User: What chemical problem does this site pose for a nanobody?

Expert: The target, an archaeal DUF2283 domain-containing protein, presents strands where greasy side chains lie among hydroxyls and charges. A binder must cover the nonpolar parts while giving any buried polar group a partner.

User: Here are the sequences, numbered sequentially rather than by an antibody scheme.

Target: MEATVENVDKLDVAYDKQRDVLYISFGEPREADESKLTENDIVVRYRHGKVVGLTIISFSKRLPPEH

Starting nanobody: EVQLLESGGGLVQAGDSLRLSCAASGRSVSSVGMGWFRQAPGKEREFVAAISRRRGRTYYADSVKGRFTISRDNAKNTVYLQMNSLKPEDTAIYYCAALESDDDSLLFAARFYDYWGQGTQVTVSS

Folding the sequences together gives this model.
């Protein structure tokens, strides 16, 4: 199944500090009907075959320690 | 509070099938997300399969997709993992876990699960 991304220039970002999870939605947040875990603990959320968002697990641990 | 008891593990040969059961008490299996994880010696616990609460959407690790099937029986308050075409690399302790969340993204990571069984050993010989 081909996955496409829409609304890449319009992001909705929400951070769950308790769980350390960052939610990125492409455009308005939409309900997912399928999800897939990729490498590095990033979950791709789909609706009708299109990527609608990302769930980034352990977000704070991904930031570089310097700079 | 949810208590989970796995059963059905054992020693089998490559190519065999095995069905694990996870009997739940304290809560309905449809009111929580349910997951199966496994841990081989010297490795970290890894995601195998999950079923979302209420709607029952299923998710699988790529390494088991097409071979393993998660299902639930609300009348018996039990979740199953049907494991077909078993391989030696499937050898591990298999854990059942429960998660109180509607966010299916959380089903993939062990650290989000609230309740755990004690595990059942599956050994697949060549």

Expert: Structures and outcomes alike are computed here, with nothing measured. The nanobody approaches through its CDR2 and CDR3 loops. Each round is compared with the template, the best design so far.

User: What does S105A do in CDR3?

Expert: Predicted binding is weaker. The binder's S105 rests against target V43 and T55, hydrogen bonding to the latter. Alanine lacks that hydroxyl, a plausible cause, although no reliable bound structure emerges.

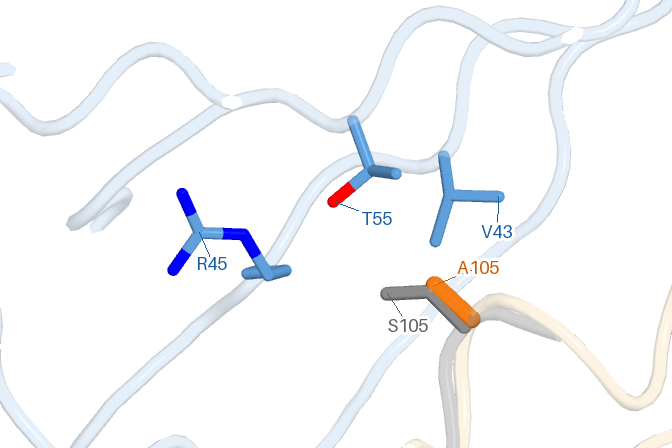
S105A near target V43, R45 and T55, with the old side chain gray, the new one orange and target residues blue. These views use one predicted model apiece and draw its polar contacts as dashes; the text counts only contacts that most of the models share.

User: And S105P?

Expert: This too is expected to be a weaker binder. Proline cannot supply the side-chain bond to target T55, and it constrains the backbone. Its placement is uncertain.

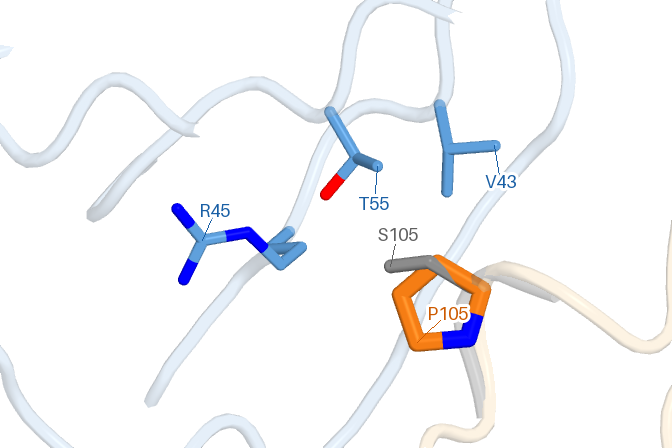
S105P near target V43, R45 and T55.

User: What about R57K with S105R?

Expert: Predicted binding is much weaker, with no dependable pose. In the template, CDR2's R57 bonds to the target's A32 backbone and lies against D33. Arginine at 105 might crowd serine's spot, but the two substitutions cannot be separated.

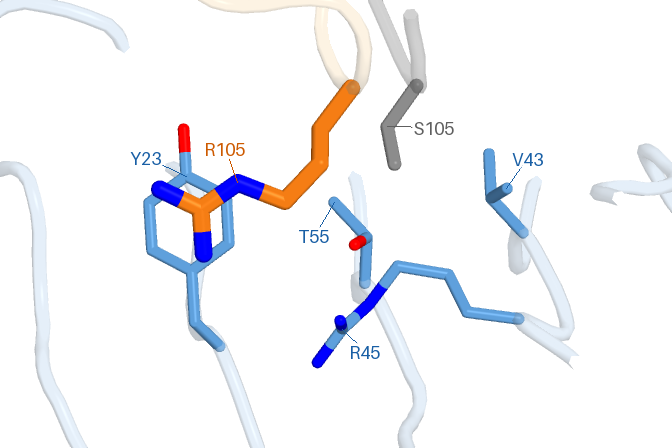
S105R near target Y23, V43, R45 and T55.

User: How does F112L fare in CDR3?

Expert: It is expected to be a stronger binder and becomes the template. Phenylalanine touches target R19, V21 and I57; leucine keeps R19 and V21. Meanwhile, binder E100 gains a backbone hydrogen bond to R19, S105 reaches target R45, and L106 reaches V21. The smaller side chain may let the loop settle closer.

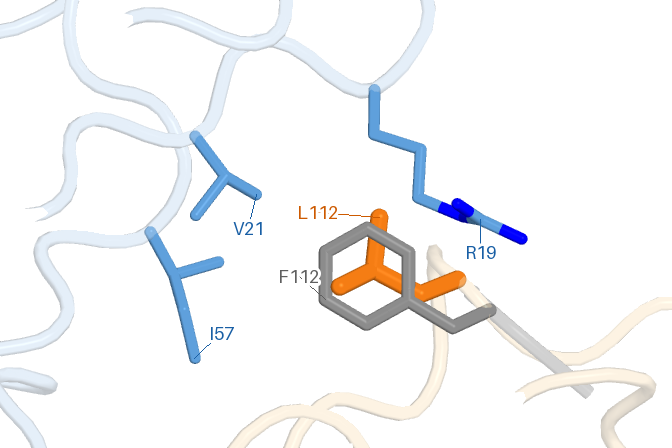
F112L near target R19, V21 and I57.

User: What happens with L106A?

Expert: Predicted binding becomes much weaker. The binder's leucine covers target R19 and V21, which a methyl group probably cannot reach. No trustworthy pose is available to check this.

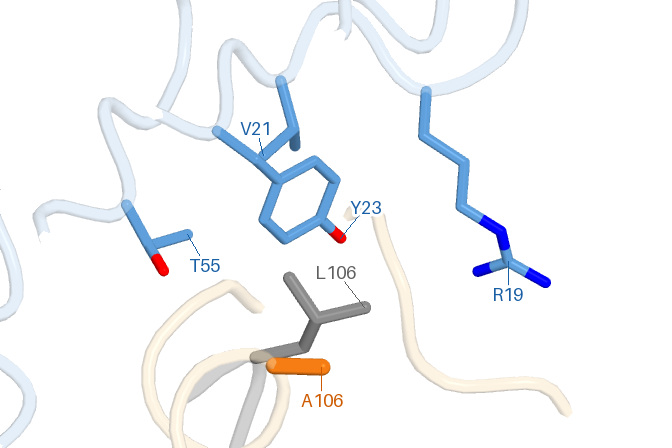
L106A near target R19, V21, Y23 and T55.

User: And S105A on this template?

Expert: It is expected to be a much weaker binder, with an unresolved pose. Serine now nestles against target V43, R45 and T55, still bonding to T55. Smallness alone appears insufficient here.

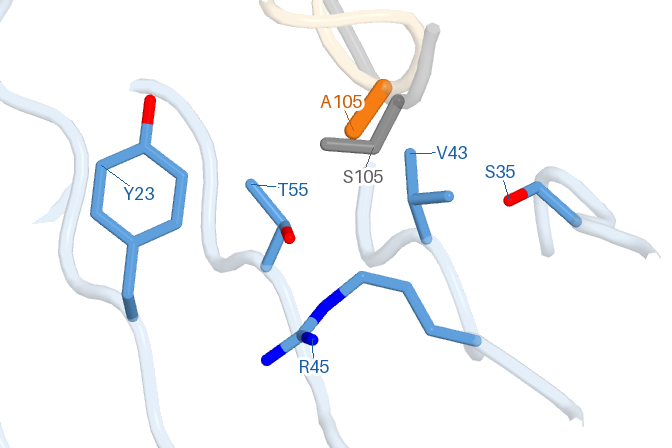
S105A near target Y23, S35, V43, R45 and T55.

User: What does F108S do?

Expert: Predicted binding is far weaker. This CDR3 ring spans target S35, L37 and V43, a largely nonpolar patch that serine would likely leave uncovered. The variant has no reliable placement.

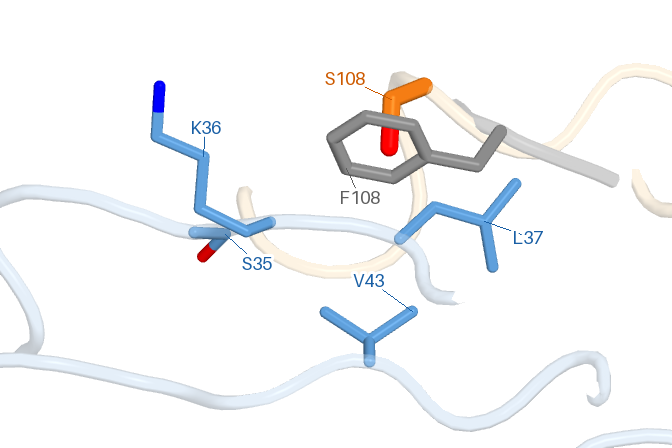
F108S near target S35, K36, L37 and V43.

User: And F108T?

Expert: Again, a much weaker binder is expected, with no clear pose. Threonine adds a methyl group but presumably falls well short of the ring's reach over target L37 and V43.

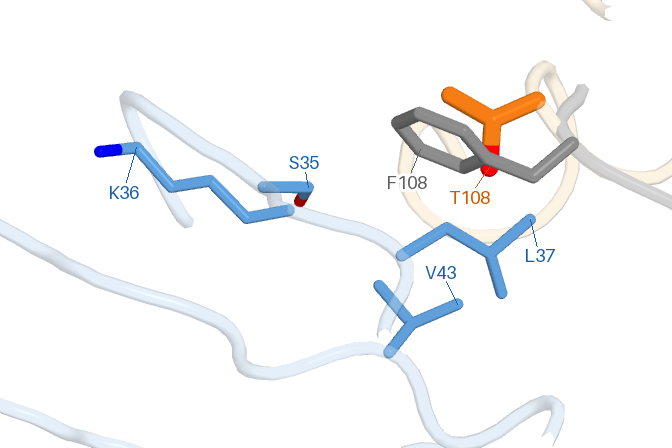
F108T near target S35, K36, L37 and V43.

User: How about D103G in CDR3?

Expert: Predicted binding is weaker. Aspartate leans on target Y23 and hydrogen bonds to it, whereas glycine makes no lasting contact. Binder E100 and L106 also lose hold of target R19, suggesting that the aspartate helps position the loop.

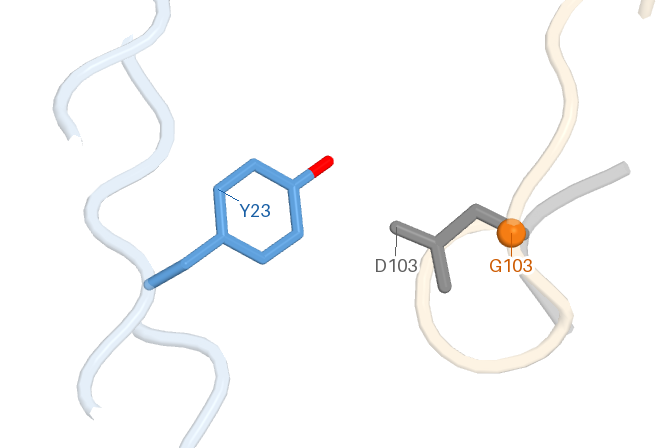
D103G near target Y23.

User: What of Y59W in CDR2?

Expert: The result is expected to be a weaker binder. Tyrosine sits against target S35, but tryptophan only grazes it, and binder R111 loses its bond to the target's R19 backbone. The larger ring may fit less well.

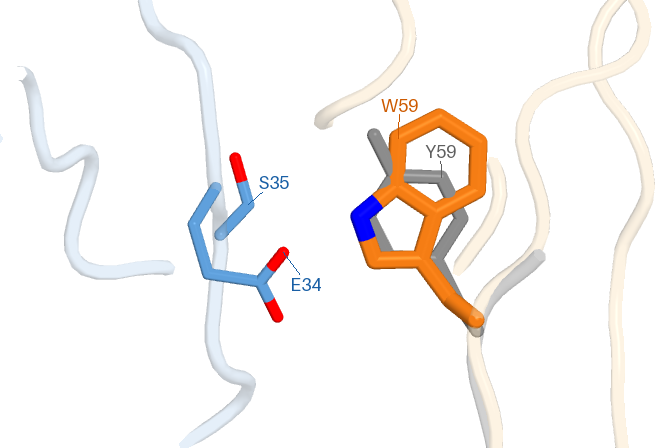
Y59W near target E34 and S35.

User: And S105P together with A109R?

Expert: Predicted binding is much weaker, and the pose is uncertain. Proline removes the hydroxyl that bonds to target T55, while arginine replaces a CDR3 alanine touching target I57. Proline is unfavorable on the earlier template, so this says little about arginine.

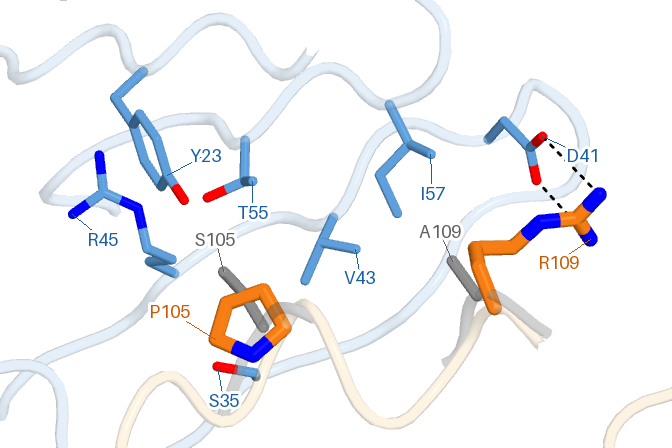
S105P and A109R near target Y23, S35, D41, V43, R45, T55 and I57.

User: What about F108K with R111N?

Expert: This is expected to be a far weaker binder, without a credible pose. Lysine puts a charge where the ring meets target L37 and V43. Asparagine shortens a CDR3 side chain at a position bonded to target S58 and the R19 backbone. Either could contribute.

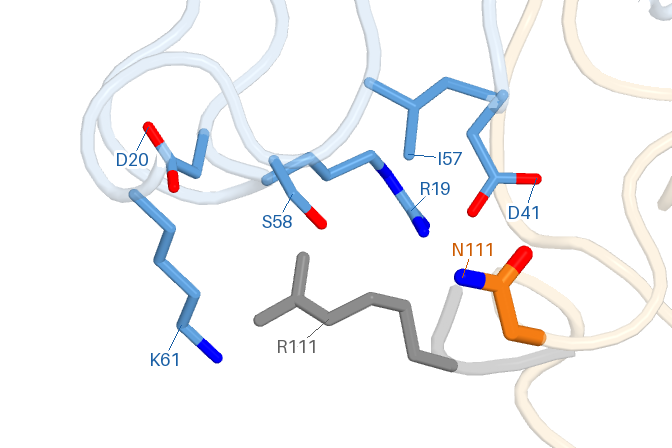
R111N near target R19, D20, D41, I57, S58 and K61.

User: What does S105E do?

Expert: Predicted binding is far weaker, with no settled pose. Glutamate can accept hydrogen bonds, and target R45 is nearby, but it is probably too long and too charged for serine's place against V43 and T55.

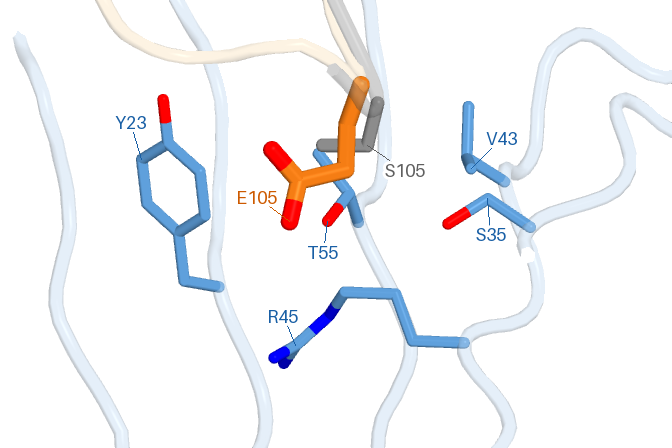
S105E near target Y23, S35, V43, R45 and T55.

User: How do S101A and A109K fare together?

Expert: Predicted binding is stronger, and both enter the template. CDR3 position 101 only brushes target R19, before and after. Lysine keeps alanine's contact with target I57 and reaches D41, forming a salt bridge. Binder L112 trades R19 for I57, and E100 loses its bond to R19. The salt bridge is a plausible explanation, but neither substitution is tested alone.

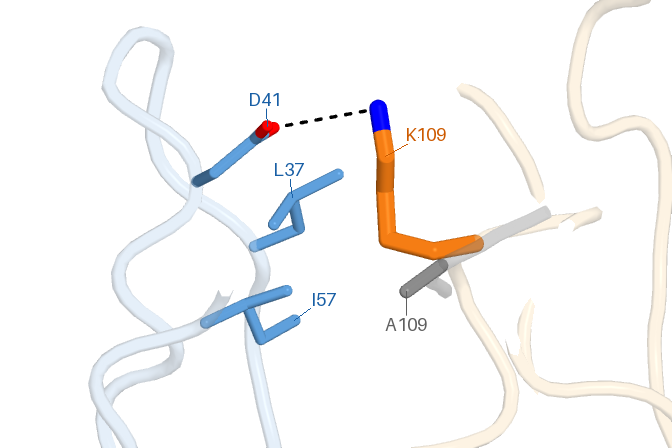
A109K near target L37, D41 and I57.

User: What does D103V do?

Expert: It is expected to be a weaker binder. Valine still rests on target Y23 but cannot hydrogen bond to it, and binder Y59 slips off target S35. As with glycine, the missing polar partner for Y23 may matter.

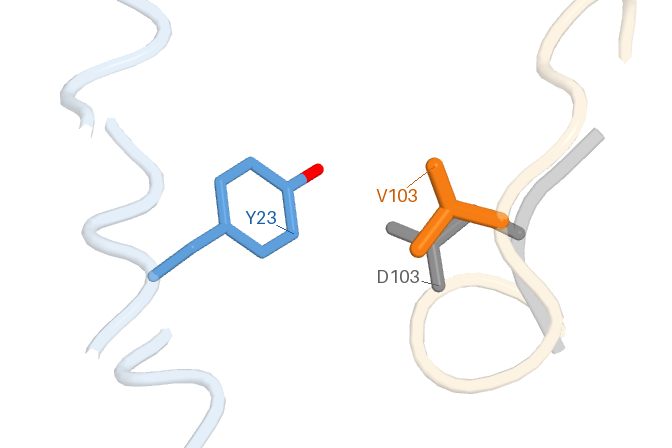
D103V near target Y23.

User: And R111Q?

Expert: Predicted binding is stronger, making this the template. Arginine and glutamine both hydrogen bond to target S58, so the contacts do not explain the gain. Removing a positive charge near target R19 might help.

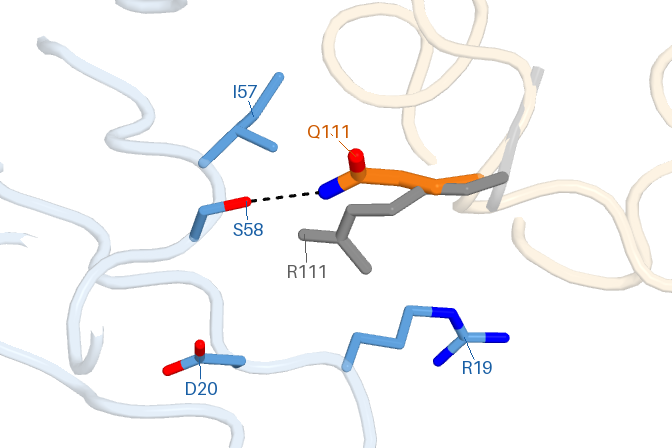
R111Q near target R19, D20, I57 and S58.

User: What about S28T in CDR1?

Expert: Predicted binding is essentially unchanged, and the template keeps serine. Neither side chain makes a lasting contact with the target.

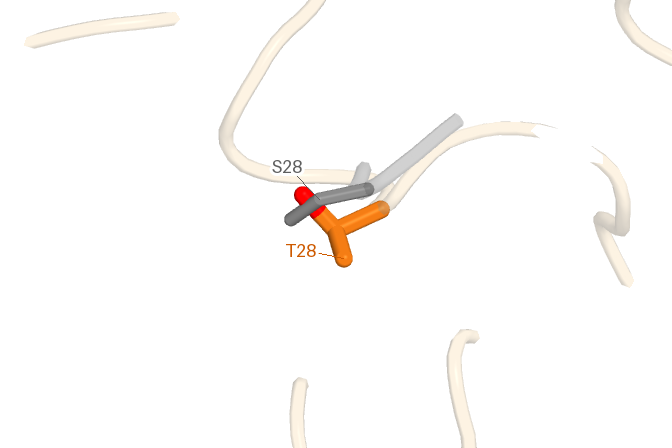
S28T, with no target residue close enough to be drawn.

User: How does F108Q fare?

Expert: A much weaker binder is expected. Glutamine keeps target L37 but gives up S35 and V43. Binder R57 loses its bond to the target's D33 backbone, and Y59 leaves S35. Binder K109 reaches target L37 and binder D114 pairs with target R19, but these gains apparently cannot replace the ring's nonpolar coverage.

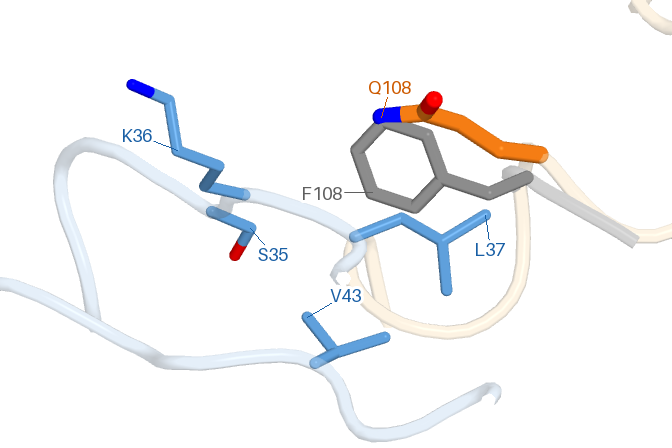
F108Q near target S35, K36, L37 and V43.

User: And L106H?

Expert: Predicted binding is far weaker. Leucine covers target V21, whereas histidine lies against Y23 and bonds to it, while binder D103 loses both its contacts there. Binder L112 picks up V21 and D114 forms a salt bridge with target R19. Histidine seems to displace a useful partner while abandoning leucine's nonpolar role.

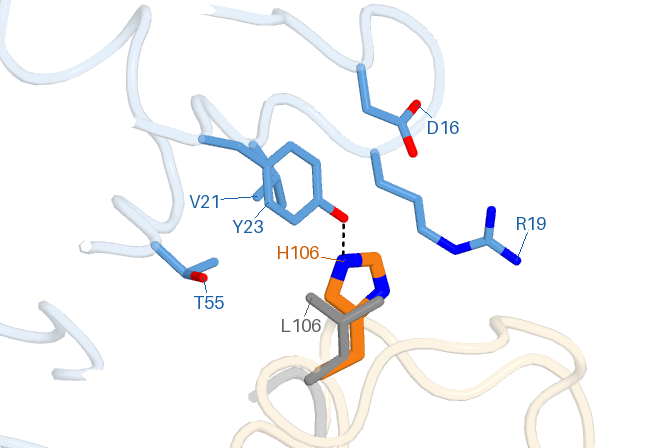
L106H near target D16, R19, V21, Y23 and T55.

User: Which design is best overall?

Expert: The one carrying S101A, A109K, R111Q and F112L. It is expected to be a much stronger binder than the starting nanobody, with moderate confidence in its modelled interface.

Final nanobody: EVQLLESGGGLVQAGDSLRLSCAASGRSVSSVGMGWFRQAPGKEREFVAAISRRRGRTYYADSVKGRFTISRDNAKNTVYLQMNSLKPEDTAIYYCAALEADDDSLLFKAQLYDYWGQGTQVTVSS

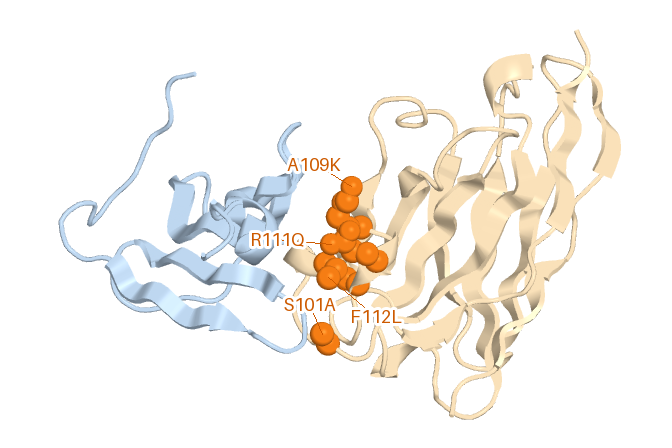
The final complex, with the target pale blue, the binder pale orange and side chains that differ from the start as orange spheres.

User: What does this target want from a binder?

Expert: The predictions favor a CDR3 that combines nonpolar coverage with well-placed polar groups. Binder F108 spreads a ring over target S35, L37 and V43, L106 covers V21, and leucine at 112, beside I57, is preferred to phenylalanine. S105 offers a small hydroxyl to target T55, D103 a carboxylate to Y23, and Q111 a neutral partner to S58. K109 pairs with target D41, though its benefit is seen only alongside S101A. In CDR2, R57 and Y59 meet target D33 and S35.

The predictions disfavor small or polar replacements at 106 and 108, losing the hydrogen bonds at 103 and 105, long charged side chains at 105, and tryptophan at 59.